Recognition of a tail fiber protein by a helical minibinder

A lone lysine stood among the largely hydrophobic strands and loops of the site examined here, on a tail fiber protein from a prokaryotic double-stranded DNA virus. Its partner was a helical minibinder of 64 residues.

Target sequence: MAQDFERDILTGVGTTPDDIPSGQDFNSDDTIIGINMANISANSITASCFMTSSILSYGSDFAFTVTVDGGGNFVLDGQTKPAITLYRGFTYTFDVSSNTISAGNHVFAFATEADGANSSGFTTGVTATGTQGQANAKITLEVTDSTPSTLFYYCTNHSGKGNSIAISNVHYIIKDAPIPAGSSLQLLDGGAKMVVQNGDRMFFQSSAASSLDVWVSRVDSIST

Starting binder sequence: RSRAFRAIEKYELAPHFQNNAKLKEEYIQWLRDKGFDLEGMSEHELVQVIFNNMFEFLELKRQQ

This is the structural model for those sequences.
């Protein structure tokens, strides 16, 4: 059984988080032996590295497609009435343009109590575009430090058609660290190591568009 | 609270420290004992020093 030395490179990381391995979770238990975050812009930036757990419980691109099934239940990304987890510090888009939503009949909304009980509708950080059930309709939810730790999505006209939303934190390795123009942040440079497990995802994000190049060195404990 | 202490919180360095003020202070003193001039560093350098030495410190603590 041989160890396999690998590297992952991201170029031009901006304000939308980007992951290594690109578009994938780790497919084995790996040891991270080096992380370099280079500011390729002409300006000072801040940059972050964060992890999600072995099970990704938010949309892969911070987005969901919403449809309605034959029982009037909301279906998110093909899953009927999922309990979902959203992470603070991000904005999520819910595509509500599907004609199964039937504008005026099934109305997708958020609340602090199941089914919007006790007039518990939640609109802080919520922006709607278009008319639900029609082309280009979407709802965005900005999840901040002030967002309650539990929300619900529901139909404003029918009970029992949604489920809970857990609001959680990502696992920052480093958050908003300053990198001067022409400089880099080098992590794990003293022989320190960091373990990641099969199913983990590692993300990088910058304060500015197309401003951060990333090089990650790792040892794959299970080679083909 | 020292500048290094505030950096650990501001930049969320080492989640193991987040709710343990005693451990943060022990780590900062350990860094000083190693010879780092934590107050003289740029913010960028301070972040790099704090992150890159925390794993050695935590491993020493775990072995005790």
């Amino acid at each position: 059984m041989a160890q396999d030395f690998e590297r992952d490179i991201l170029t031009g990381v901006g304000t939308t988080p980007d992951d290594i391995p690109s578009g994938q979770d780790f497919n084995s238990d790996d040891t991270i032996i080096g992380i370099n975050m280079a500011n390729i812009s002409a300006n000072s930036i801040t940059a972050s590295c964060f992890m999600t757990s072995s099970i990704l419980s938010y949309g892969s691109d911070f987005a969901f497609t919403v449809t309605v099934d034959g029982g009037g239940n909301f279906v998110l990304d093909g899953q009927t009435k999922p309990a979902i987890t959203l992470y603070r510090g991000f904005t999520y888009t819910f595509d509500v343009s599907s004609n199964t939503i039937s504008a005026g009949n099934h109305v997708f909304a958020f609340a602090t109590e199941a089914d919007g009980a006790n007039s518990s509708g939640f609109t802080t950080g919520v922006t709607a575009t278009g008319t639900q059930g029609q082309a280009n309709a979407k709802i965005t939810l900005e999840v901040t430090d002030s967002t309650p730790s539990t929300l619900f999505y529901y139909c404003t006209n029918h009970s029992g058609k949604g489920n809970s939303i857990a609001i959680s934190n990502v696992h920052y390795i480093i958050k908003d660290a300053p990198i001067p123009a022409g400089s880099s942040l080098q992590l794990l440079d003293g022989g320190a190591k960091m373990v990641v497990q099969n199913g983990d995802r590692m993300f990088f994000q910058s304060s500015a568009a197309s401003s951060l190049d990333v090089w990650v060195s790792r040892v794959d404990s299970i080679s083909t | 609270r020292s500048r290094a202490f505030r950096a650990i919180e501001k930049y969320e360095l080492a989640p193991h420290f987040q709710n343990n003020a005693k451990l943060k202070e022990e780590y900062i003193q350990w860094l000083r004992d190693k010879g780092f001039d934590l107050e003289g560093m740029s913010e960028h350098e301070l972040v790099q020093v704090i992150f890159n030495n925390m794993f050695e410190f935590l491993e020493l603590k775990r072995q005790q």

All structures and changes in binding were computed, and none was measured in a laboratory.

In the starting model, the binder's first helix met that lysine, Lys175, through Tyr11, with Glu12 and Leu13 alongside. Its fourth helix laid His44, Gln48, Phe51, Asn52 and Phe55 along the target stretch from Leu185 to Asp189. Each mutant was made from, and compared with, the best design up to that point, called the reference.

1. When it came to p.Ser42Asp, predicted binding to the target got far worse. Ser42 lay in a binder loop and had no lasting contact with the target, yet the mutant could not be placed reliably on the site. The contacts did not explain the loss, although the new charge may have disturbed the loop leading into the fourth helix.

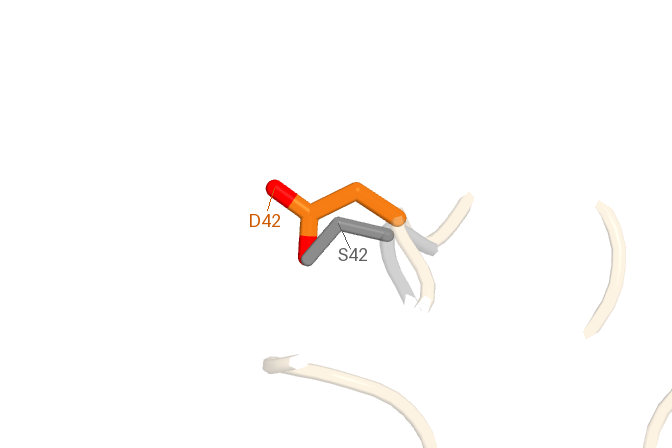
The p.Ser42Asp swap, with the old side chain in gray and the new in orange; target residues, blue in the close-ups, are too distant to appear here. Dashes in these pictures mark polar contacts in a single prediction; some don't hold up in repeat predictions, and the text doesn't count them.

2. The predicted outcome of p.Lys10Met/p.Tyr11Ile was a greatly destabilized complex. In the binder's first helix, Lys10 had only grazed target Lys175, whereas Tyr11 had formed a backbone-to-backbone hydrogen bond with it and rested against target Asp176, Ala177 and Pro178. The mutant had no dependable binding position. Tyr11 had more contact to lose, but the effects of the two swaps could not be separated.

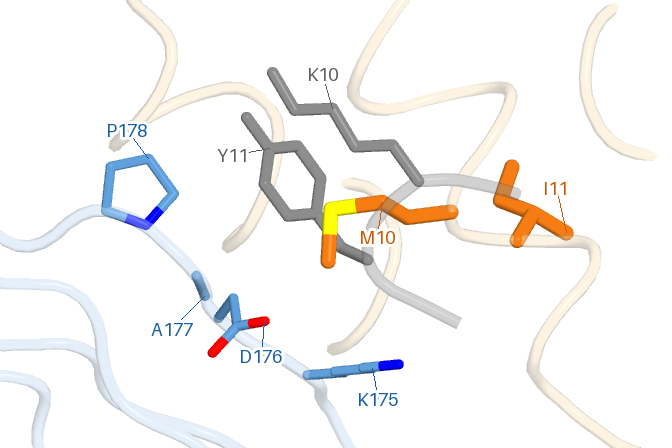
The p.Lys10Met/p.Tyr11Ile mutant laid onto the reference pose, beside target Lys175, Asp176, Ala177 and Pro178.

3. In silico, p.Tyr11Val left affinity for the target about the same. The small valine gave up the tyrosine's contacts and only brushed target Ile173 and Ile174. The binder shifted, losing the salt bridge from its Glu12 to target Lys175 and the contact of its Leu13 with Ile174. In exchange, binder Lys10 hydrogen-bonded to the target backbone at Lys175 and Asp176, and the Glu12 backbone paired with that of Ile173. These new bonds probably offset the losses, but the swap was not kept.

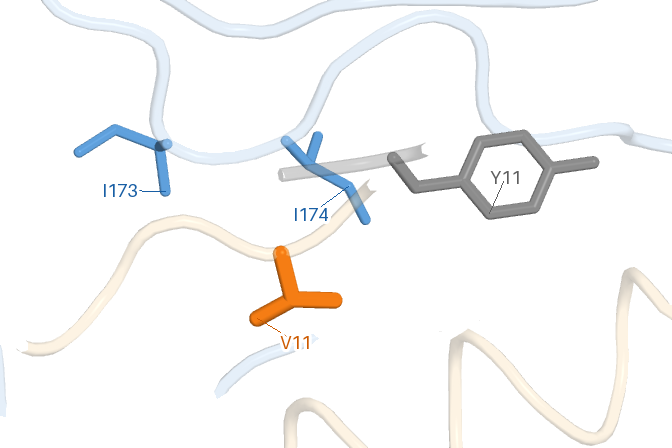
The p.Tyr11Val swap near target Ile173 and Ile174, with the old binder laid onto the new pose.

4. The thing to know about p.Glu12Pro was that it sharply weakened the modelled interaction. Glu12, in the loop after the binder's first helix, had lain against target Tyr172 and formed a salt bridge with Lys175. With proline there, no clear arrangement of the complex emerged. Proline removes the charge and the backbone amide hydrogen while stiffening the chain, and the backbone effects may have mattered most so close to Tyr11.

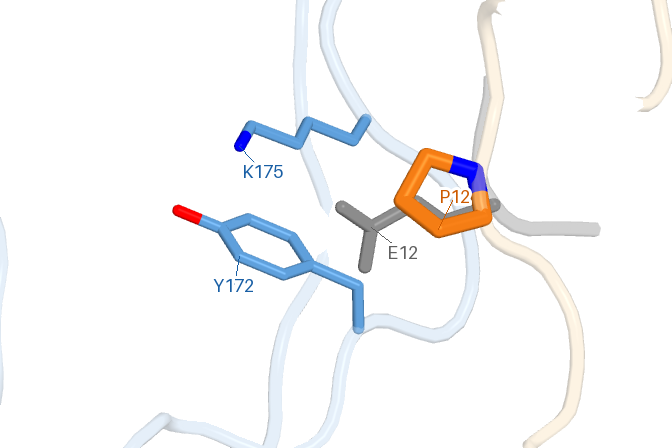
The p.Glu12Pro swap beside target Tyr172 and Lys175.

5. In summary, p.Phe51Tyr was a setback for predicted binding. Phe51, on the binder's fourth helix, had nestled among target Ile173, Leu187 and Leu188, and the mutant's placement was uncertain. Tyrosine differs only by a hydroxyl, which suggested that this hydrophobic patch lacked either the room or a hydrogen-bonding partner for it.

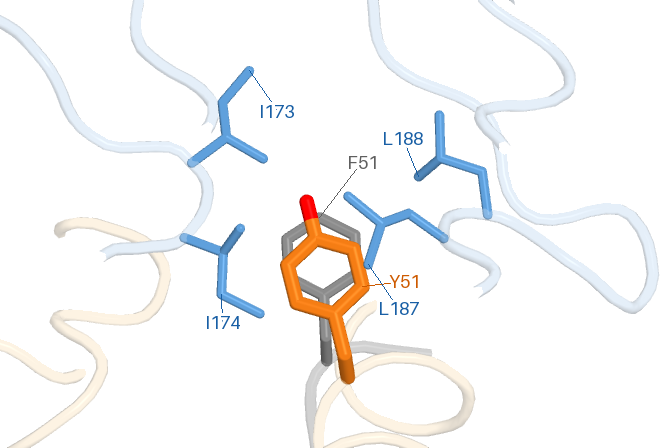
The p.Phe51Tyr swap among target Ile173, Ile174, Leu187 and Leu188.

6. For p.Tyr11Gln, the computed verdict was strongly destabilizing for binding. A flexible amide replaced the binder ring that had covered target Asp176, Ala177 and Pro178, and the model settled on no trustworthy pose. Glutamine apparently neither stood in for the ring nor supported the alternative backbone pairing seen with valine.

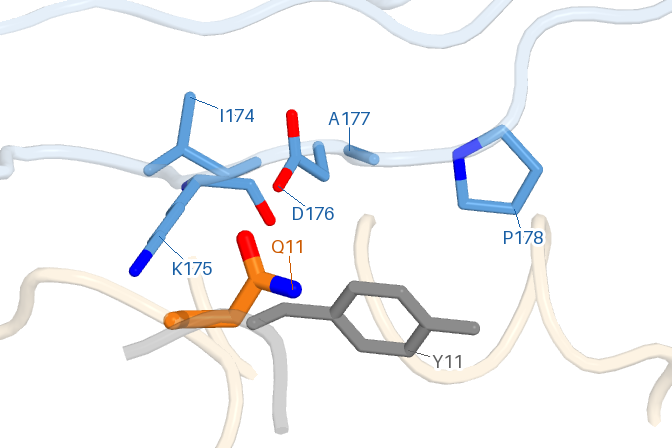
The p.Tyr11Gln mutant laid onto the reference pose, beside target Ile174 through Pro178.

7. When it came to p.Glu12Phe/p.Asn52Glu, predicted binding got much worse. Binder Glu12 lost the charge that had paired with target Lys175. On the fourth helix, Asn52 had hydrogen-bonded to the backbone of target Leu188 and touched Leu187 and Asp189. The mutant lacked a well-defined position. Repulsion between the new glutamate and Asp189 was a plausible cause, but neither swap was tested alone.

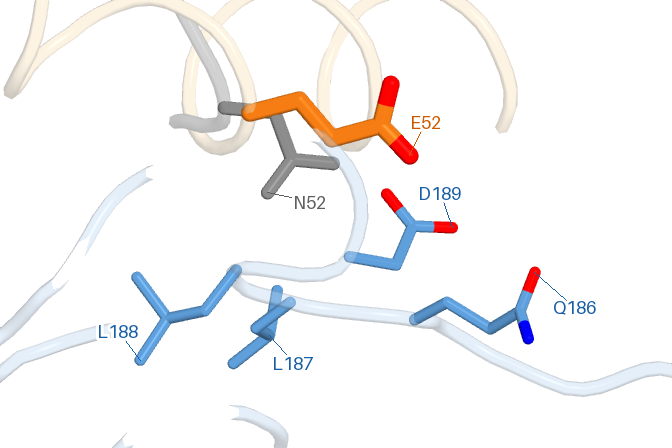
The p.Asn52Glu swap beside target Gln186, Leu187, Leu188 and Asp189.

8. The outcome of p.Tyr11Glu was a severe destabilization of the modelled complex. The binder's aromatic contact with target Asp176 through Pro178 was removed, and no reliable pose took its place. A carboxylate near Asp176 may have been unfavorable, but neutral glutamine had also fared badly, so charge was unlikely to be the whole explanation.

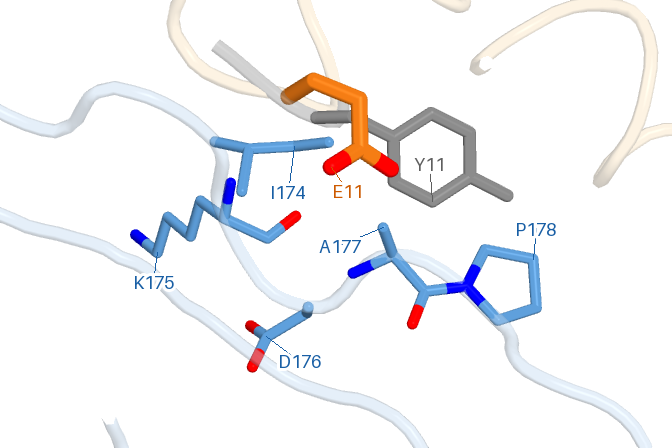
The p.Tyr11Glu mutant laid onto the reference pose, beside target Ile174 through Pro178.

9. In silico, p.Ala14Glu raised affinity for the target greatly, and the mutant became the reference. Ala14, in the binder's second helix, had just skimmed target Ile173, and the glutamate made no persistent contact at all. The pose shifted, bringing binder Val47 against target Ala177, while Glu12 lost its salt bridge to target Lys175 and Leu13 left target Ile174. These contacts did not account for so large a gain, which presumably arose indirectly, from how the binder folded or sat.

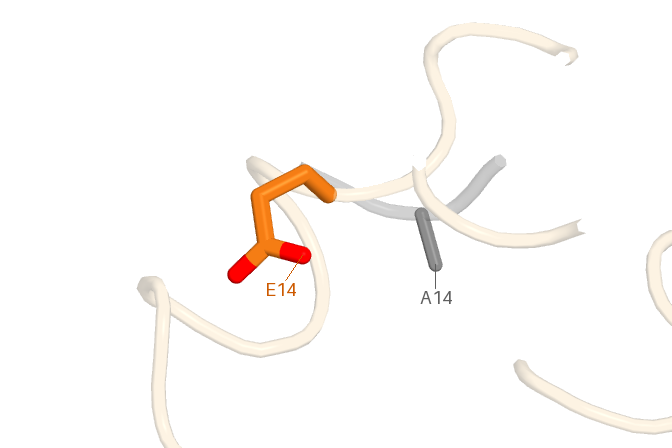
The p.Ala14Glu swap, with the old binder laid onto the new pose and no target residue near enough to be drawn.

10. The thing to know about p.Tyr11Trp/p.Phe51Arg was that it greatly weakened the predicted interaction. It enlarged the binder ring beside target Asp176 through Pro178 and put a charge where Phe51 had met target Ile173, Leu187 and Leu188. The complex could no longer be modelled with assurance. Burying arginine was probably costly, in keeping with the tyrosine result at that position, though the tryptophan may have contributed.

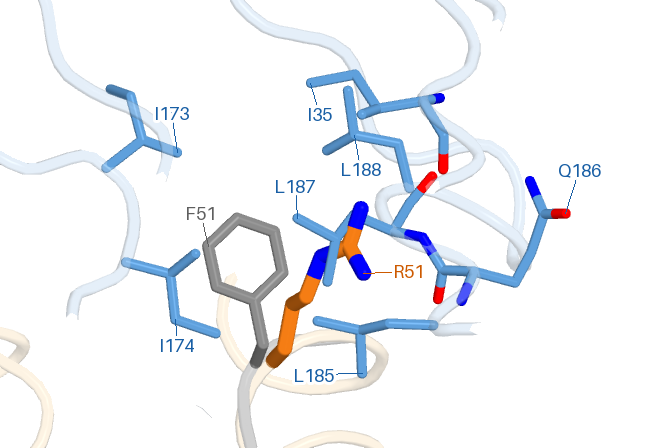
The p.Phe51Arg swap laid onto the reference pose, with target residues including Ile173, Leu187 and Leu188.

11. In summary, p.His44Ile/p.Phe55Tyr was a large setback for computed binding. On the binder's fourth helix, isoleucine preserved the contacts of His44 with target Ile179, Pro180 and Leu185, but not its hydrogen bonds to the backbone of Pro178 and Ser184. Binder Tyr55 still met target Leu188 but lost Ala192. The pose also moved, parting binder Glu12 from target Tyr172, and binder Val47 from target Ile174 and Ala177. The histidine's bonds may have held the helix in place, but either swap could have caused the loss.

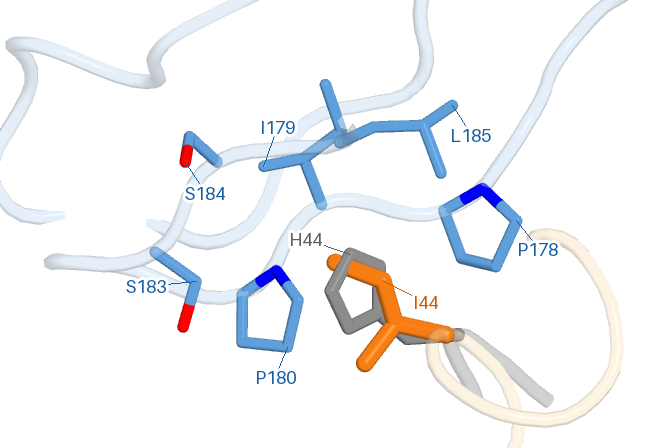
The p.His44Ile swap beside target Pro178, Ile179, Pro180, Ser184 and Leu185.

12. For p.Tyr11His, the predicted verdict was strongly destabilizing for binding. In the reference, binder Tyr11 still paired with the backbone of target Lys175 and leaned on Asp176 through Pro178, whereas the mutant's position was unresolved. The smaller, more polar ring seemed a poor substitute in this setting.

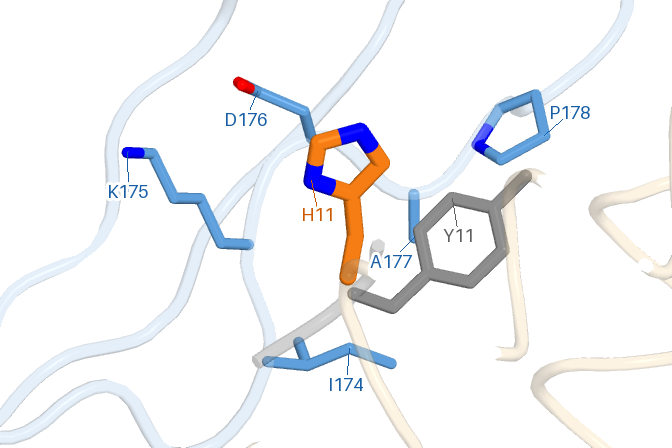
The p.Tyr11His mutant laid onto the reference pose, beside target Ile174 through Pro178.

13. When it came to p.Tyr11Ile/p.Asn52Trp, modelled binding got far worse. Binder Asn52 by now hydrogen-bonded to the target backbone at Gln186, Leu188 and Asp189, and to the Asp189 side chain. Bulky tryptophan was unlikely to reproduce that network, and no credible pose was found. The Tyr11 ring beside target Pro178 was removed too, so the loss could not be assigned to either swap.

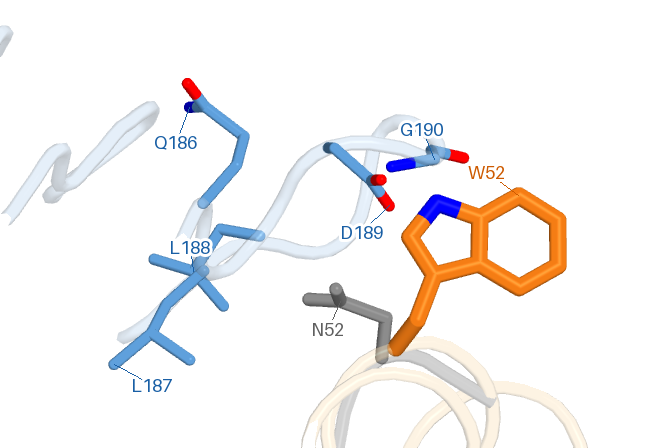
The p.Asn52Trp swap laid onto the reference pose, beside target Gln186 through Gly190.

14. The predicted outcome of p.Tyr11His/p.Glu12Gly was a more stable complex, and this mutant became the reference. Binder His11 kept the backbone pairing with target Lys175 and traded the tyrosine's packing for further hydrogen bonds to the backbone of Lys175 and Asp176. Gly12 made only glancing contact with target Tyr172 and Lys175, where glutamate had rested. Binder Leu13 regained target Ile174, while Val47 left target Ala177. Histidine alone had fared very badly in the same reference, so glycine made the difference, perhaps by letting the loop bend to seat His11. Glycine was never tested beside tyrosine.

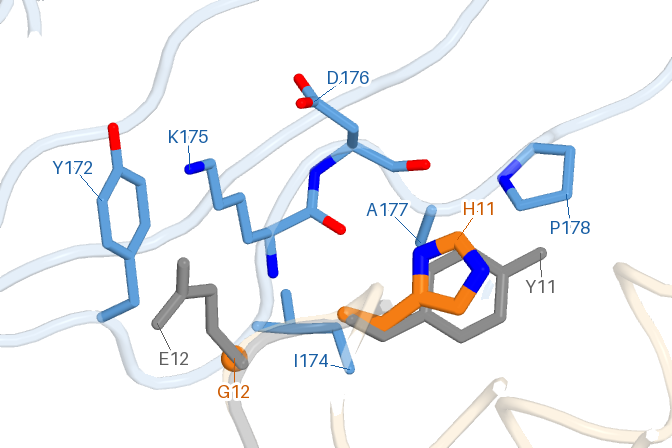
The p.Tyr11His/p.Glu12Gly swaps beside target Tyr172 and Ile174 through Pro178.

15. In silico, p.His11Gln lowered affinity for the target. Binder Gln11 retained the hydrogen bonds to target Lys175 and Asp176 and added contact with Ile174 and Ala177. Elsewhere, target Ile174 lost binder Leu13 and Val47 but gained Phe51, and target Pro178 exchanged packing with binder His44 for Val47. The rearranged surface may have fitted less well, though the contacts alone did not settle the matter.

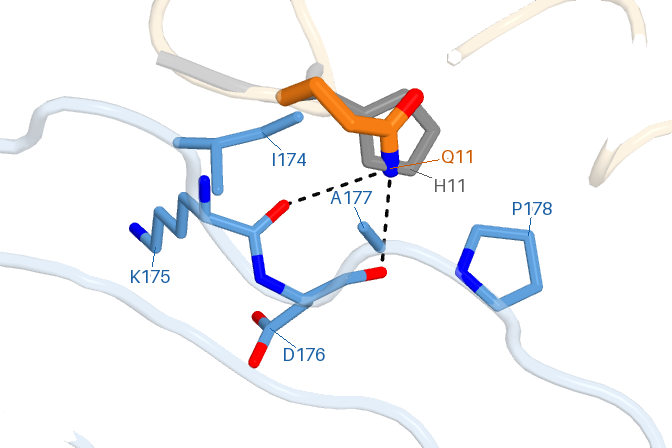
The p.His11Gln swap beside target Ile174 through Pro178.

The best design overall was mutant 14, which carried p.Tyr11His/p.Glu12Gly/p.Ala14Glu. It was predicted to bind far better than the starting design, and its interface was modelled with confidence.

Final binder sequence: RSRAFRAIEKHGLEPHFQNNAKLKEEYIQWLRDKGFDLEGMSEHELVQVIFNNMFEFLELKRQQ

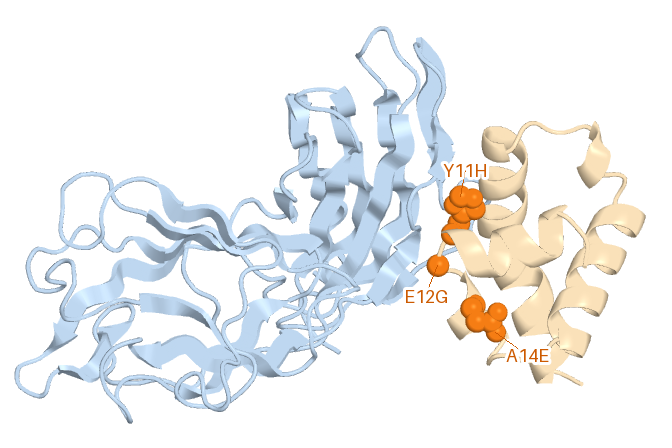
The whole final complex, with the target in pale blue, the binder in pale orange and the side chains that differ from the start as orange spheres.

The predictions favored a binder that hydrogen-bonded to the target's exposed backbone while covering the hydrophobic side chains beside it. On the binder's fourth helix, this meant polar residues at three positions: His44 for target Pro178 and Ser184, Gln48 for Gln186, and the compact Asn52 for Gln186, Leu188 and Asp189. Nonpolar cover came from binder Phe51 on target Ile173, Leu187 and Leu188, from Phe55 on Leu188 and Ala192, and from Val47 and Leu13 on Ile174. Binder Glu43 also lay against target Pro178.

At target Lys175, the predictions favored backbone pairing with binder His11, provided Gly12 followed it, and the salt bridge proved dispensable. Away from direct contact, they preferred glutamate to alanine at binder position 14 and serine to aspartate at 42. They disfavored proline at 12, a ring hydroxyl at 51, and glutamine or glutamate at 11. Arginine at 51, glutamate or tryptophan at 52, isoleucine at 44 and tyrosine at 55 also appeared best avoided, although that evidence came only from double mutants.